The surface this nanobody covered on its target, a STAS domain-containing protein, was a largely hydrophobic patch of helix and loop beside an exposed strand edge.

Target sequence: MPSIATMAETLCALPLDGEIVLDVSALAAPDLSVVQLIHSLRSEATAQGGDVRLSAPAGEALTALLHRGGFTDAMTPDDNAFWFHGVPLQ

Starting nanobody: EVQLVESGGGLVQPGRSLTLSCAASGFTFSTFRRGWYRQAPGKQRELVAAIRGGKIEYADSVKGRFTISRDNAKNSIYLQMNSLRPEDTALYYCAATIRLPISVSYWGQGTQVTVSS

Backbone model:
């Protein structure tokens, strides 16, 4: 996906020391690089003292991707809360 | 730390006016789409007004009564609310969004506006 590197560069320049809400609903065909990017954002935000949440639980395409990649087999409670139930205040 | 802080809410009578302010700190949001959203008890959060560049959007229910404005030097946006009605009662939130294939938003904690006799 040619835009993943550009997206990563832009997202890395944003402040991650606050409360951040991600909206992934516009992603038509996510792949594992998107999952890796989101994981990196979560890790970096934690290191800076911030927090990252999804605006809504992972949609059908992203959920299928997480299952195919094996991420759901040993998912921590924190990971499950992140991917499958964000704060429902949208 | 990045923060958006709303102020100016309160209890007012119908027909009166309020001005809400949202001050951002820890980052400059002048190029972001910034706006006001509201949520009444038991209802979904809805857009009230948004501004980005020279473009402004209002919910149909507030057109002609509410005006959004910005002061980029103060990293702030405002909502002038005139002719307030009981149905405008809600928790009003400020948000700043940058749209990418993954959209990123920063939200304030909200300020309560109550319109009642």
């Amino acid at each position: 996906m040619p835009s993943i590197a550009t997206m990563a560069e832009t997202l890395c320049a944003l402040p991650l020391d606050g409360e951040i809400v991600l909206d992934v609903s516009a992603l038509a065909a996510p792949d594992l690089s998107v999952v890796q990017l989101i994981h990196s954002l979560r890790s970096e935000a934690t290191a800076q003292g911030g927090d990252v949440r999804l605006s809504a639980p992972a949609g059908e395409a992203l959920t299928a991707l997480l299952h195919r990649g094996g991420f759901t087999d040993a998912m921590t409670p924190d990971d499950n809360a992140f991917w499958f139930h964000g704060v429902p205040l949208q | 730390e990045v923060q958006l802080v709303e102020s100016g809410g309160g209890l007012v009578q119908p027909g009166r006016s309020l001005t809400l302010s949202c001050a951002a700190s820890g980052f400059t949001f002048s190029t972001f789409r910034r706006g006001w959203y509201r949520q009444a008890p038991g209802k979904q959060r809805e857009l009230v007004a948004a501004i980005r560049g020279g473009k402004i959007e209002y919910a149909d229910s507030v057109k002609g009564r509410f005006t959004i404005s910005r002061d980029n030097a103060k990293n702030s946006i405002y909502l002038q609310m005139n002719s307030l009605r009981p149905e405008d009662t809600a928790l009003y939130y400020c948000a700043a969004t940058i749209r990418l294939p993954i959209s990123v938003s920063y939200w304030g904690q909200g300020t309560q506006v109550t319109v009642s006799s």

With residues numbered sequentially, not by an antibody scheme, the nanobody's CDR3 met this surface from Leu100 to Tyr106. All structures and binding changes here came from a model's predictions, not from measurements. Each step made substitutions in the template, the best design up to that point.

The first step, K55S in CDR2, left predicted affinity about the same. Neither lysine nor serine made lasting contact with the target, and the template was kept.

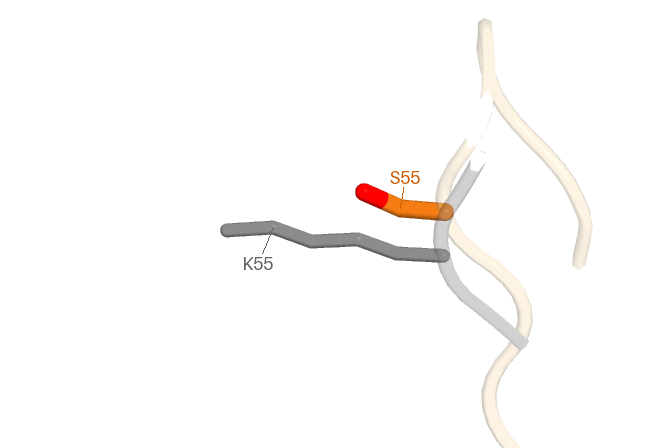
K55S, with the old side chain gray and the new one orange; target residues, blue in close-ups, are too distant to appear here. Here and below, any dashes link polar atoms that lie close in one sampled model; only those that persist from model to model count as bonds in the text.

L100S+P101F in CDR3 underperformed in silico. Leu100 had rested against the target's Thr10 and Leu11, and Pro101 against its Met7, but the variant could not be placed reliably. Either losing a hydrophobic side chain or replacing a rigid proline with a bulky ring could have been responsible.

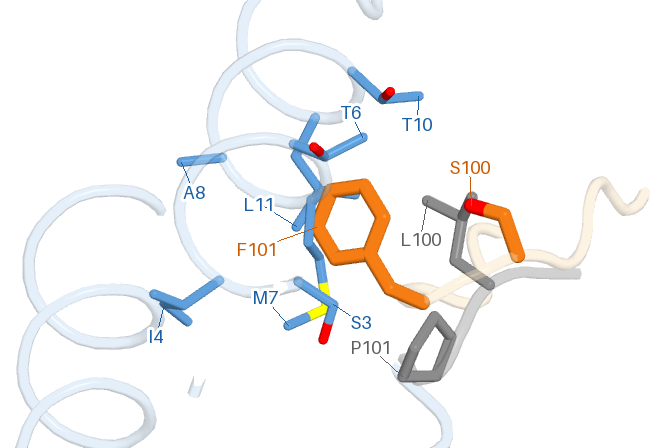
L100S+P101F laid onto the earlier pose, near target Met7, Thr10 and Leu11.

With Y106F, predicted affinity fell. Tyr106 had hydrogen-bonded to the backbone of target Pro15 and leaned on Pro15 and Ile20, whereas the variant had no dependable pose. Phenylalanine lacks only the hydroxyl, suggesting that this bond mattered.

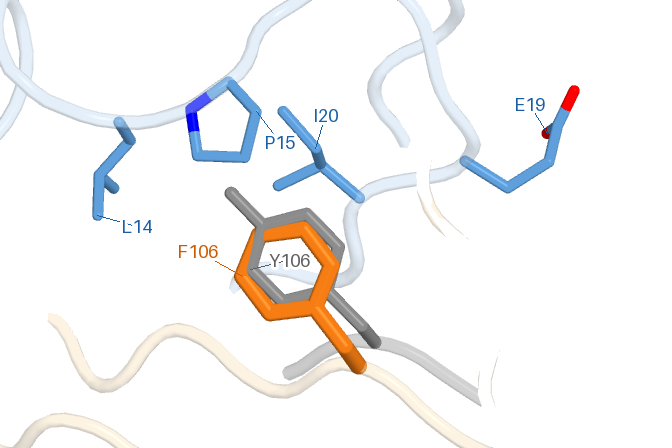
Y106F beside target Pro15 and Ile20.

V104I+S105T was expected to hurt binding. Val104 had touched target Leu14 and Leu22, while Ser105 paired with target Val21, backbone to backbone. Both replacements add bulk, possibly crowding that pairing, but the variant's placement was too uncertain to tell.

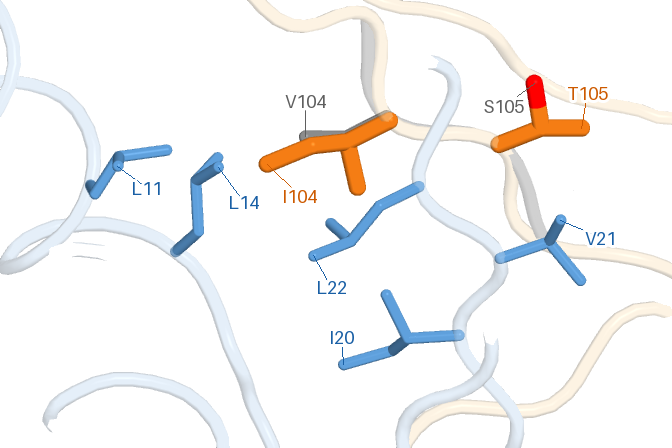
V104I+S105T near target Leu14, Val21 and Leu22.

The Y106A variant was predicted to bind more weakly. Alanine removed both the hydroxyl and the ring that had met target Pro15 and Ile20, and no clear binding mode emerged.

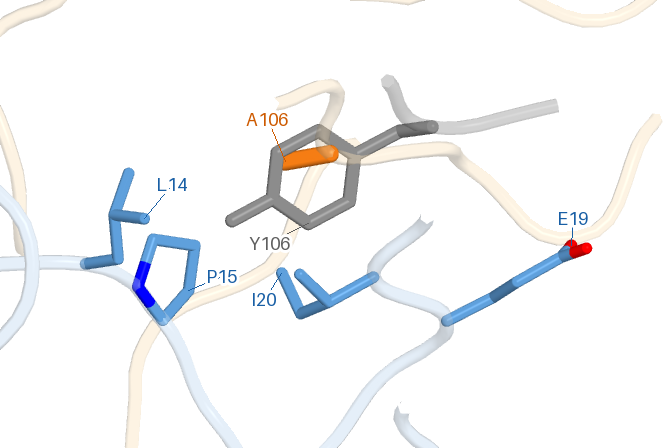
Y106A beside target Pro15 and Ile20.

F27W in CDR1 made little difference in silico. Tryptophan lay against target Pro15 as phenylalanine had, and the nanobody's Phe32 gained contact with target Leu14. Either ring seemed acceptable, and the template stayed unchanged.

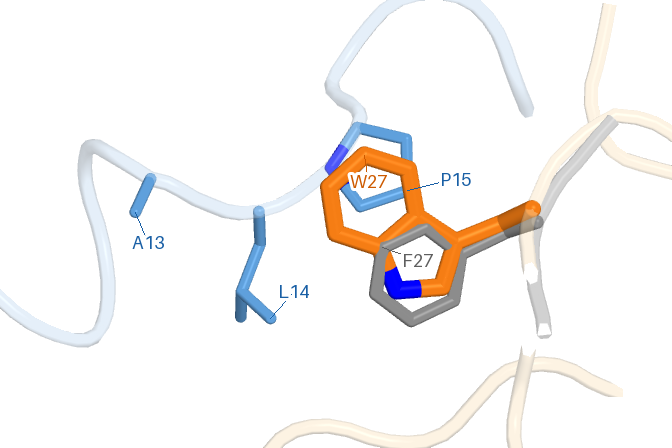
F27W near target Ala13, Leu14 and Pro15.

R34M, also in CDR1, raised predicted affinity and entered the template. Neither residue steadily touched the target. Elsewhere, Ile102 gained contact with target Leu11, while Tyr106 stopped packing against target Pro15. Replacing a charge with a hydrophobic side chain may have shifted how CDR3 sat, though the contacts do not establish this.

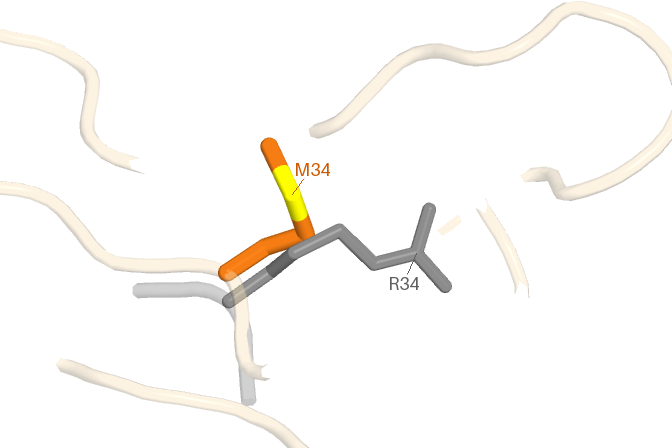
R34M, with no target residue close enough to draw.

P101S+S105T sharply underperformed the new template in silico. Pro101 had nestled against target Met1, Pro2 and Met7, and Ser105 had bonded to the backbone of target Val21. The variant found no convincing pose, perhaps through a looser loop, a disturbed strand pairing or both.

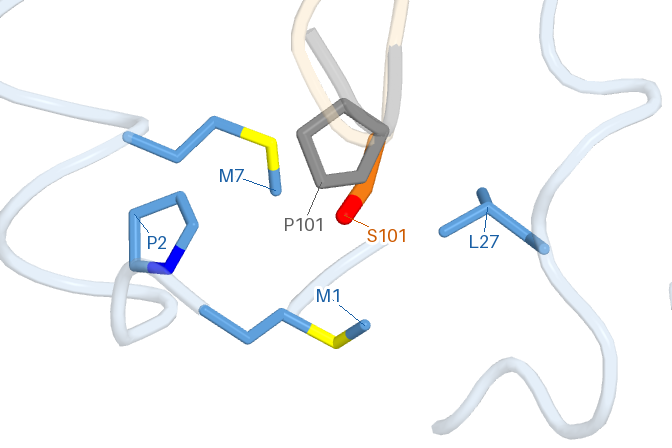
P101S near target Met1, Pro2 and Met7.

Predicted affinity fell steeply with F32Y+I102G. Phe32 in CDR1 had only grazed target Leu14, but Ile102 had sat among the target's Met7, Leu11, Leu22, Val24, Leu27 and Ile38. Glycine would leave that hydrophobic pocket empty, although the pose was uncertain and the pair did not isolate either substitution.

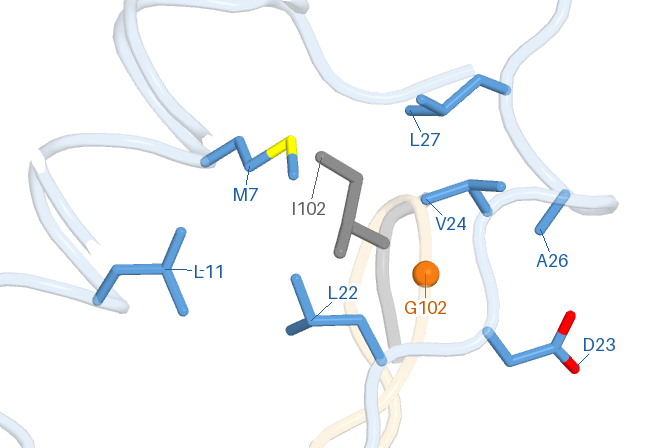
I102G among target Met7, Leu11, Leu22, Val24 and Leu27.

F32Y alone was predicted to bind far more weakly, so the preceding loss could not be assigned to glycine. One added hydroxyl left the nanobody without a reliable placement, which the faint contact of Phe32 with target Leu14 did not explain.

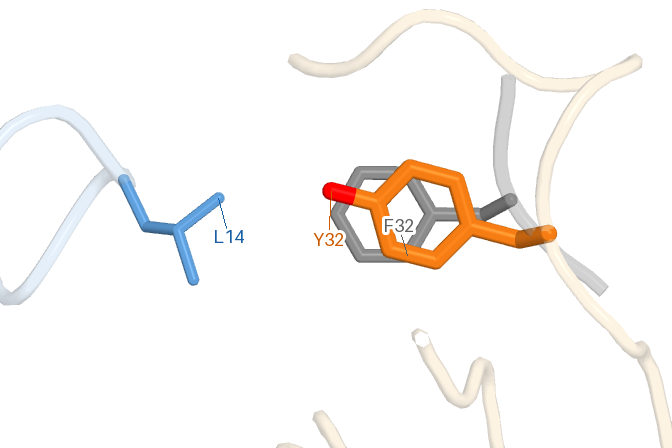
F32Y beside target Leu14.

S105T by itself was expected to hurt greatly. Serine had paired with the backbone of target Val21, whereas the threonine variant had no trustworthy pose. Threonine normally suits strands, so its branch near the backbone may have been a poor local fit.

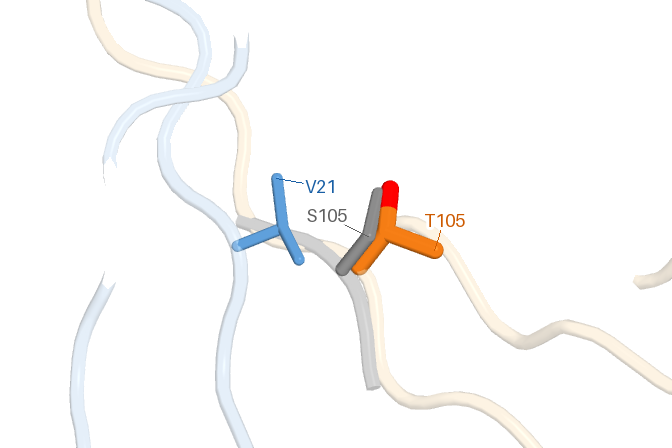
S105T beside target Val21.

S105Y outperformed the template in silico and was carried forward with R34M. Tyrosine kept the backbone bond to target Val21 and added packing against target Asp23, although the nanobody's Val2 lost a backbone hydrogen bond to target Asp17. Unlike threonine, tyrosine carries its bulk farther from the backbone, which may have let it lie along the strand without disrupting the pairing.

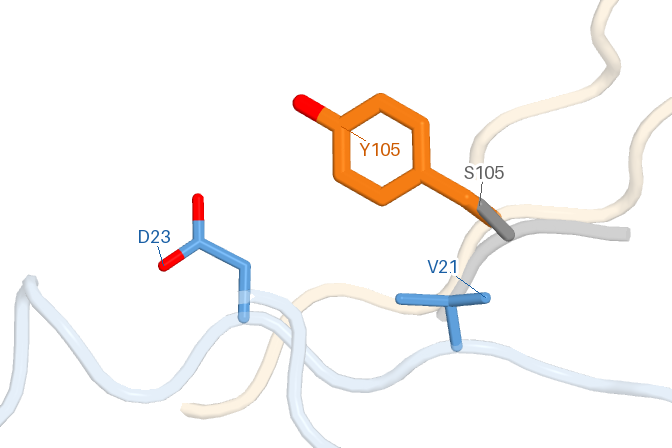
S105Y beside target Val21 and Asp23.

S103K in CDR3 lowered predicted affinity. The backbone pairing with target Asp23 survived, but lysine formed no salt bridge with that acid, and Ile102 lost contact with target Leu11. The longer side chain may have nudged its neighbor in the pocket.

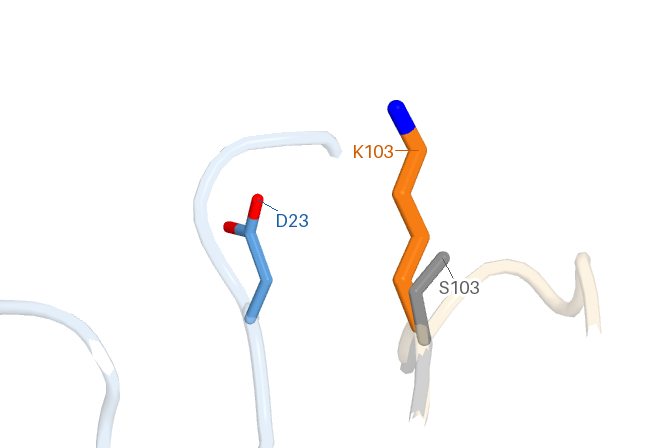
S103K beside target Asp23.

V104I on its own underperformed by a wide margin in silico. In this template valine touched target Leu14, whereas isoleucine reached Leu11, Leu14, Ile20 and Leu22. More contacts need not mean a better fit, and the extra carbon may have overfilled a snug site.

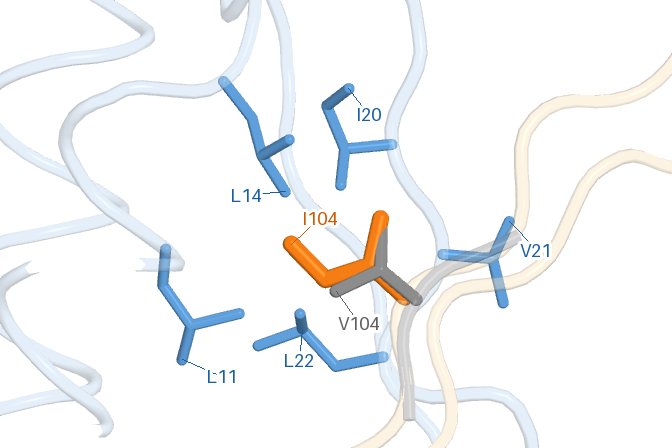
V104I among target Leu11, Leu14, Ile20 and Leu22.

The CDR1 variant F32Y+R33E was predicted to bind more tightly and became the template. Tyr32 brushed target Pro15 as well as Leu14, while neither Arg33 nor Glu33 held a steady target contact, so the contacts explained little. F32Y had been harmful alone, but on a template lacking Tyr105. The charge reversal, the changed background or both may account for the difference.

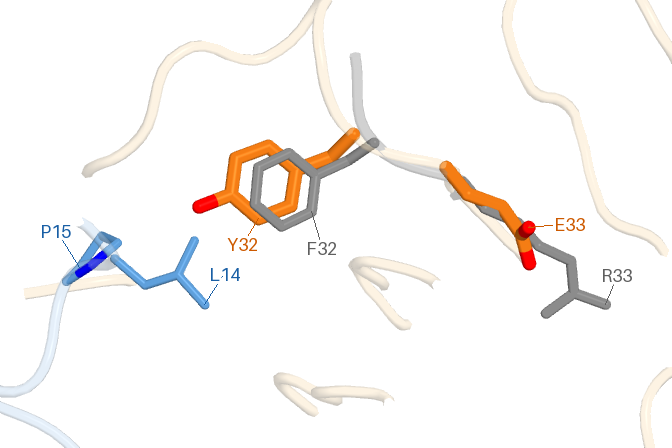
F32Y+R33E near target Leu14 and Pro15.

L100G+Y105S brought a large fall in predicted affinity. Leu100 had covered target Met7, Thr10 and Leu11, whereas glycine merely skimmed target Ala26. Ser105 kept the bond to target Val21 but gave up the packing on Asp23. Val104 and Tyr106 regained packing against target Leu22 and Pro15 respectively, apparently too little to offset the trimmed side chains.

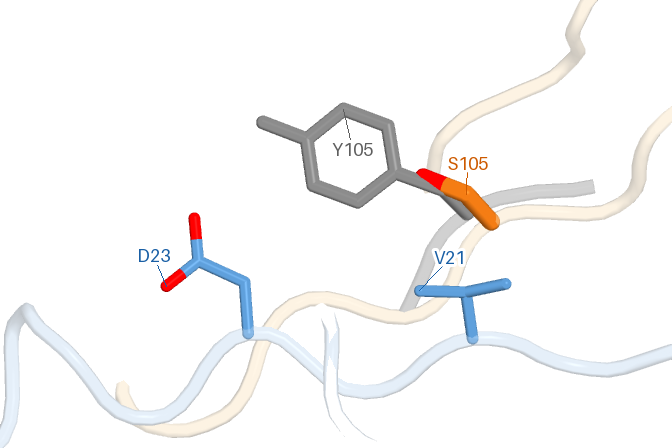
Y105S beside target Val21 and Asp23.

S103K, repeated on the updated template, was expected to weaken binding severely. Again the backbone bond to target Asp23 held while Ile102 lost target Leu11, though Val104 gained target Leu22. The recurrence supported the idea that lysine here unsettled the neighboring pocket.

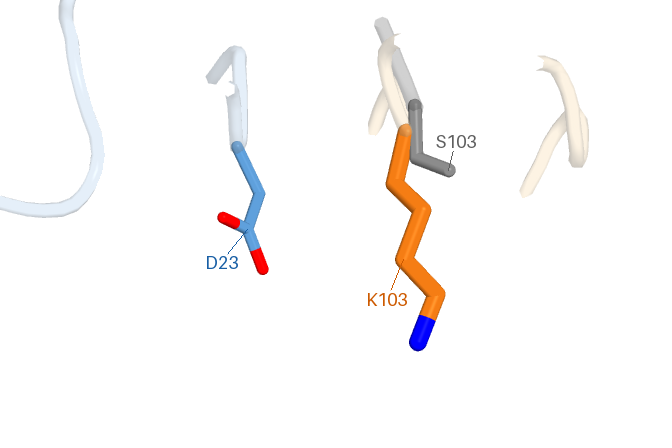
S103K next to target Asp23.

The best design overall carried F32Y+R33E+R34M+S105Y. It far outperformed the starting nanobody in silico, and its interface was modelled with moderate confidence.

Final nanobody: EVQLVESGGGLVQPGRSLTLSCAASGFTFSTYEMGWYRQAPGKQRELVAAIRGGKIEYADSVKGRFTISRDNAKNSIYLQMNSLRPEDTALYYCAATIRLPISVYYWGQGTQVTVSS

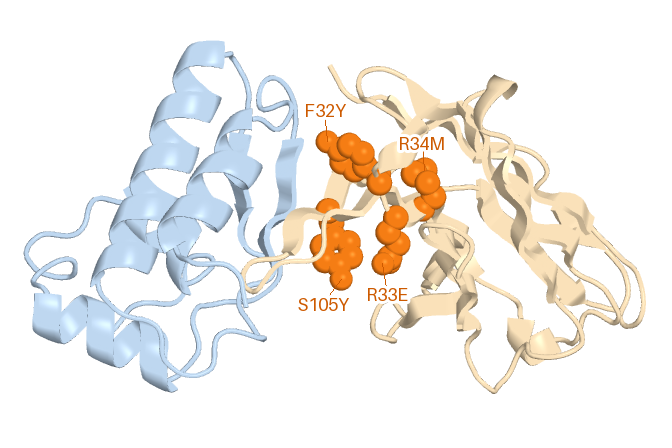
The final complex, with the target pale blue, the nanobody pale orange and the substituted side chains as orange spheres.

For this target, the predictions favored a CDR3 that paired with the exposed strand and covered the hydrophobic patch beside it. Nanobody positions 103 and 105 supplied backbone bonds to target Asp23 and Val21, with serine preferred to lysine at 103, and tyrosine to serine or threonine at 105. Nonpolar Leu100 and Pro101 covered the helix around target Met7, and Ile102 filled the pocket, though none was varied alone. Position 104 favored compact valine, and position 106 a tyrosine able to bond to the backbone of target Pro15. Framework residues Glu1, Val2 and Trp107 lined the rim.

In CDR1, the predictions favored methionine at 34 and the Tyr32 and Glu33 pair, despite their scant contact with the target. They argued against F32Y alone, extra bulk at 103 or 104, threonine at 105, losing the hydroxyl at 106, and trimming the side chains at 100 and 105 together.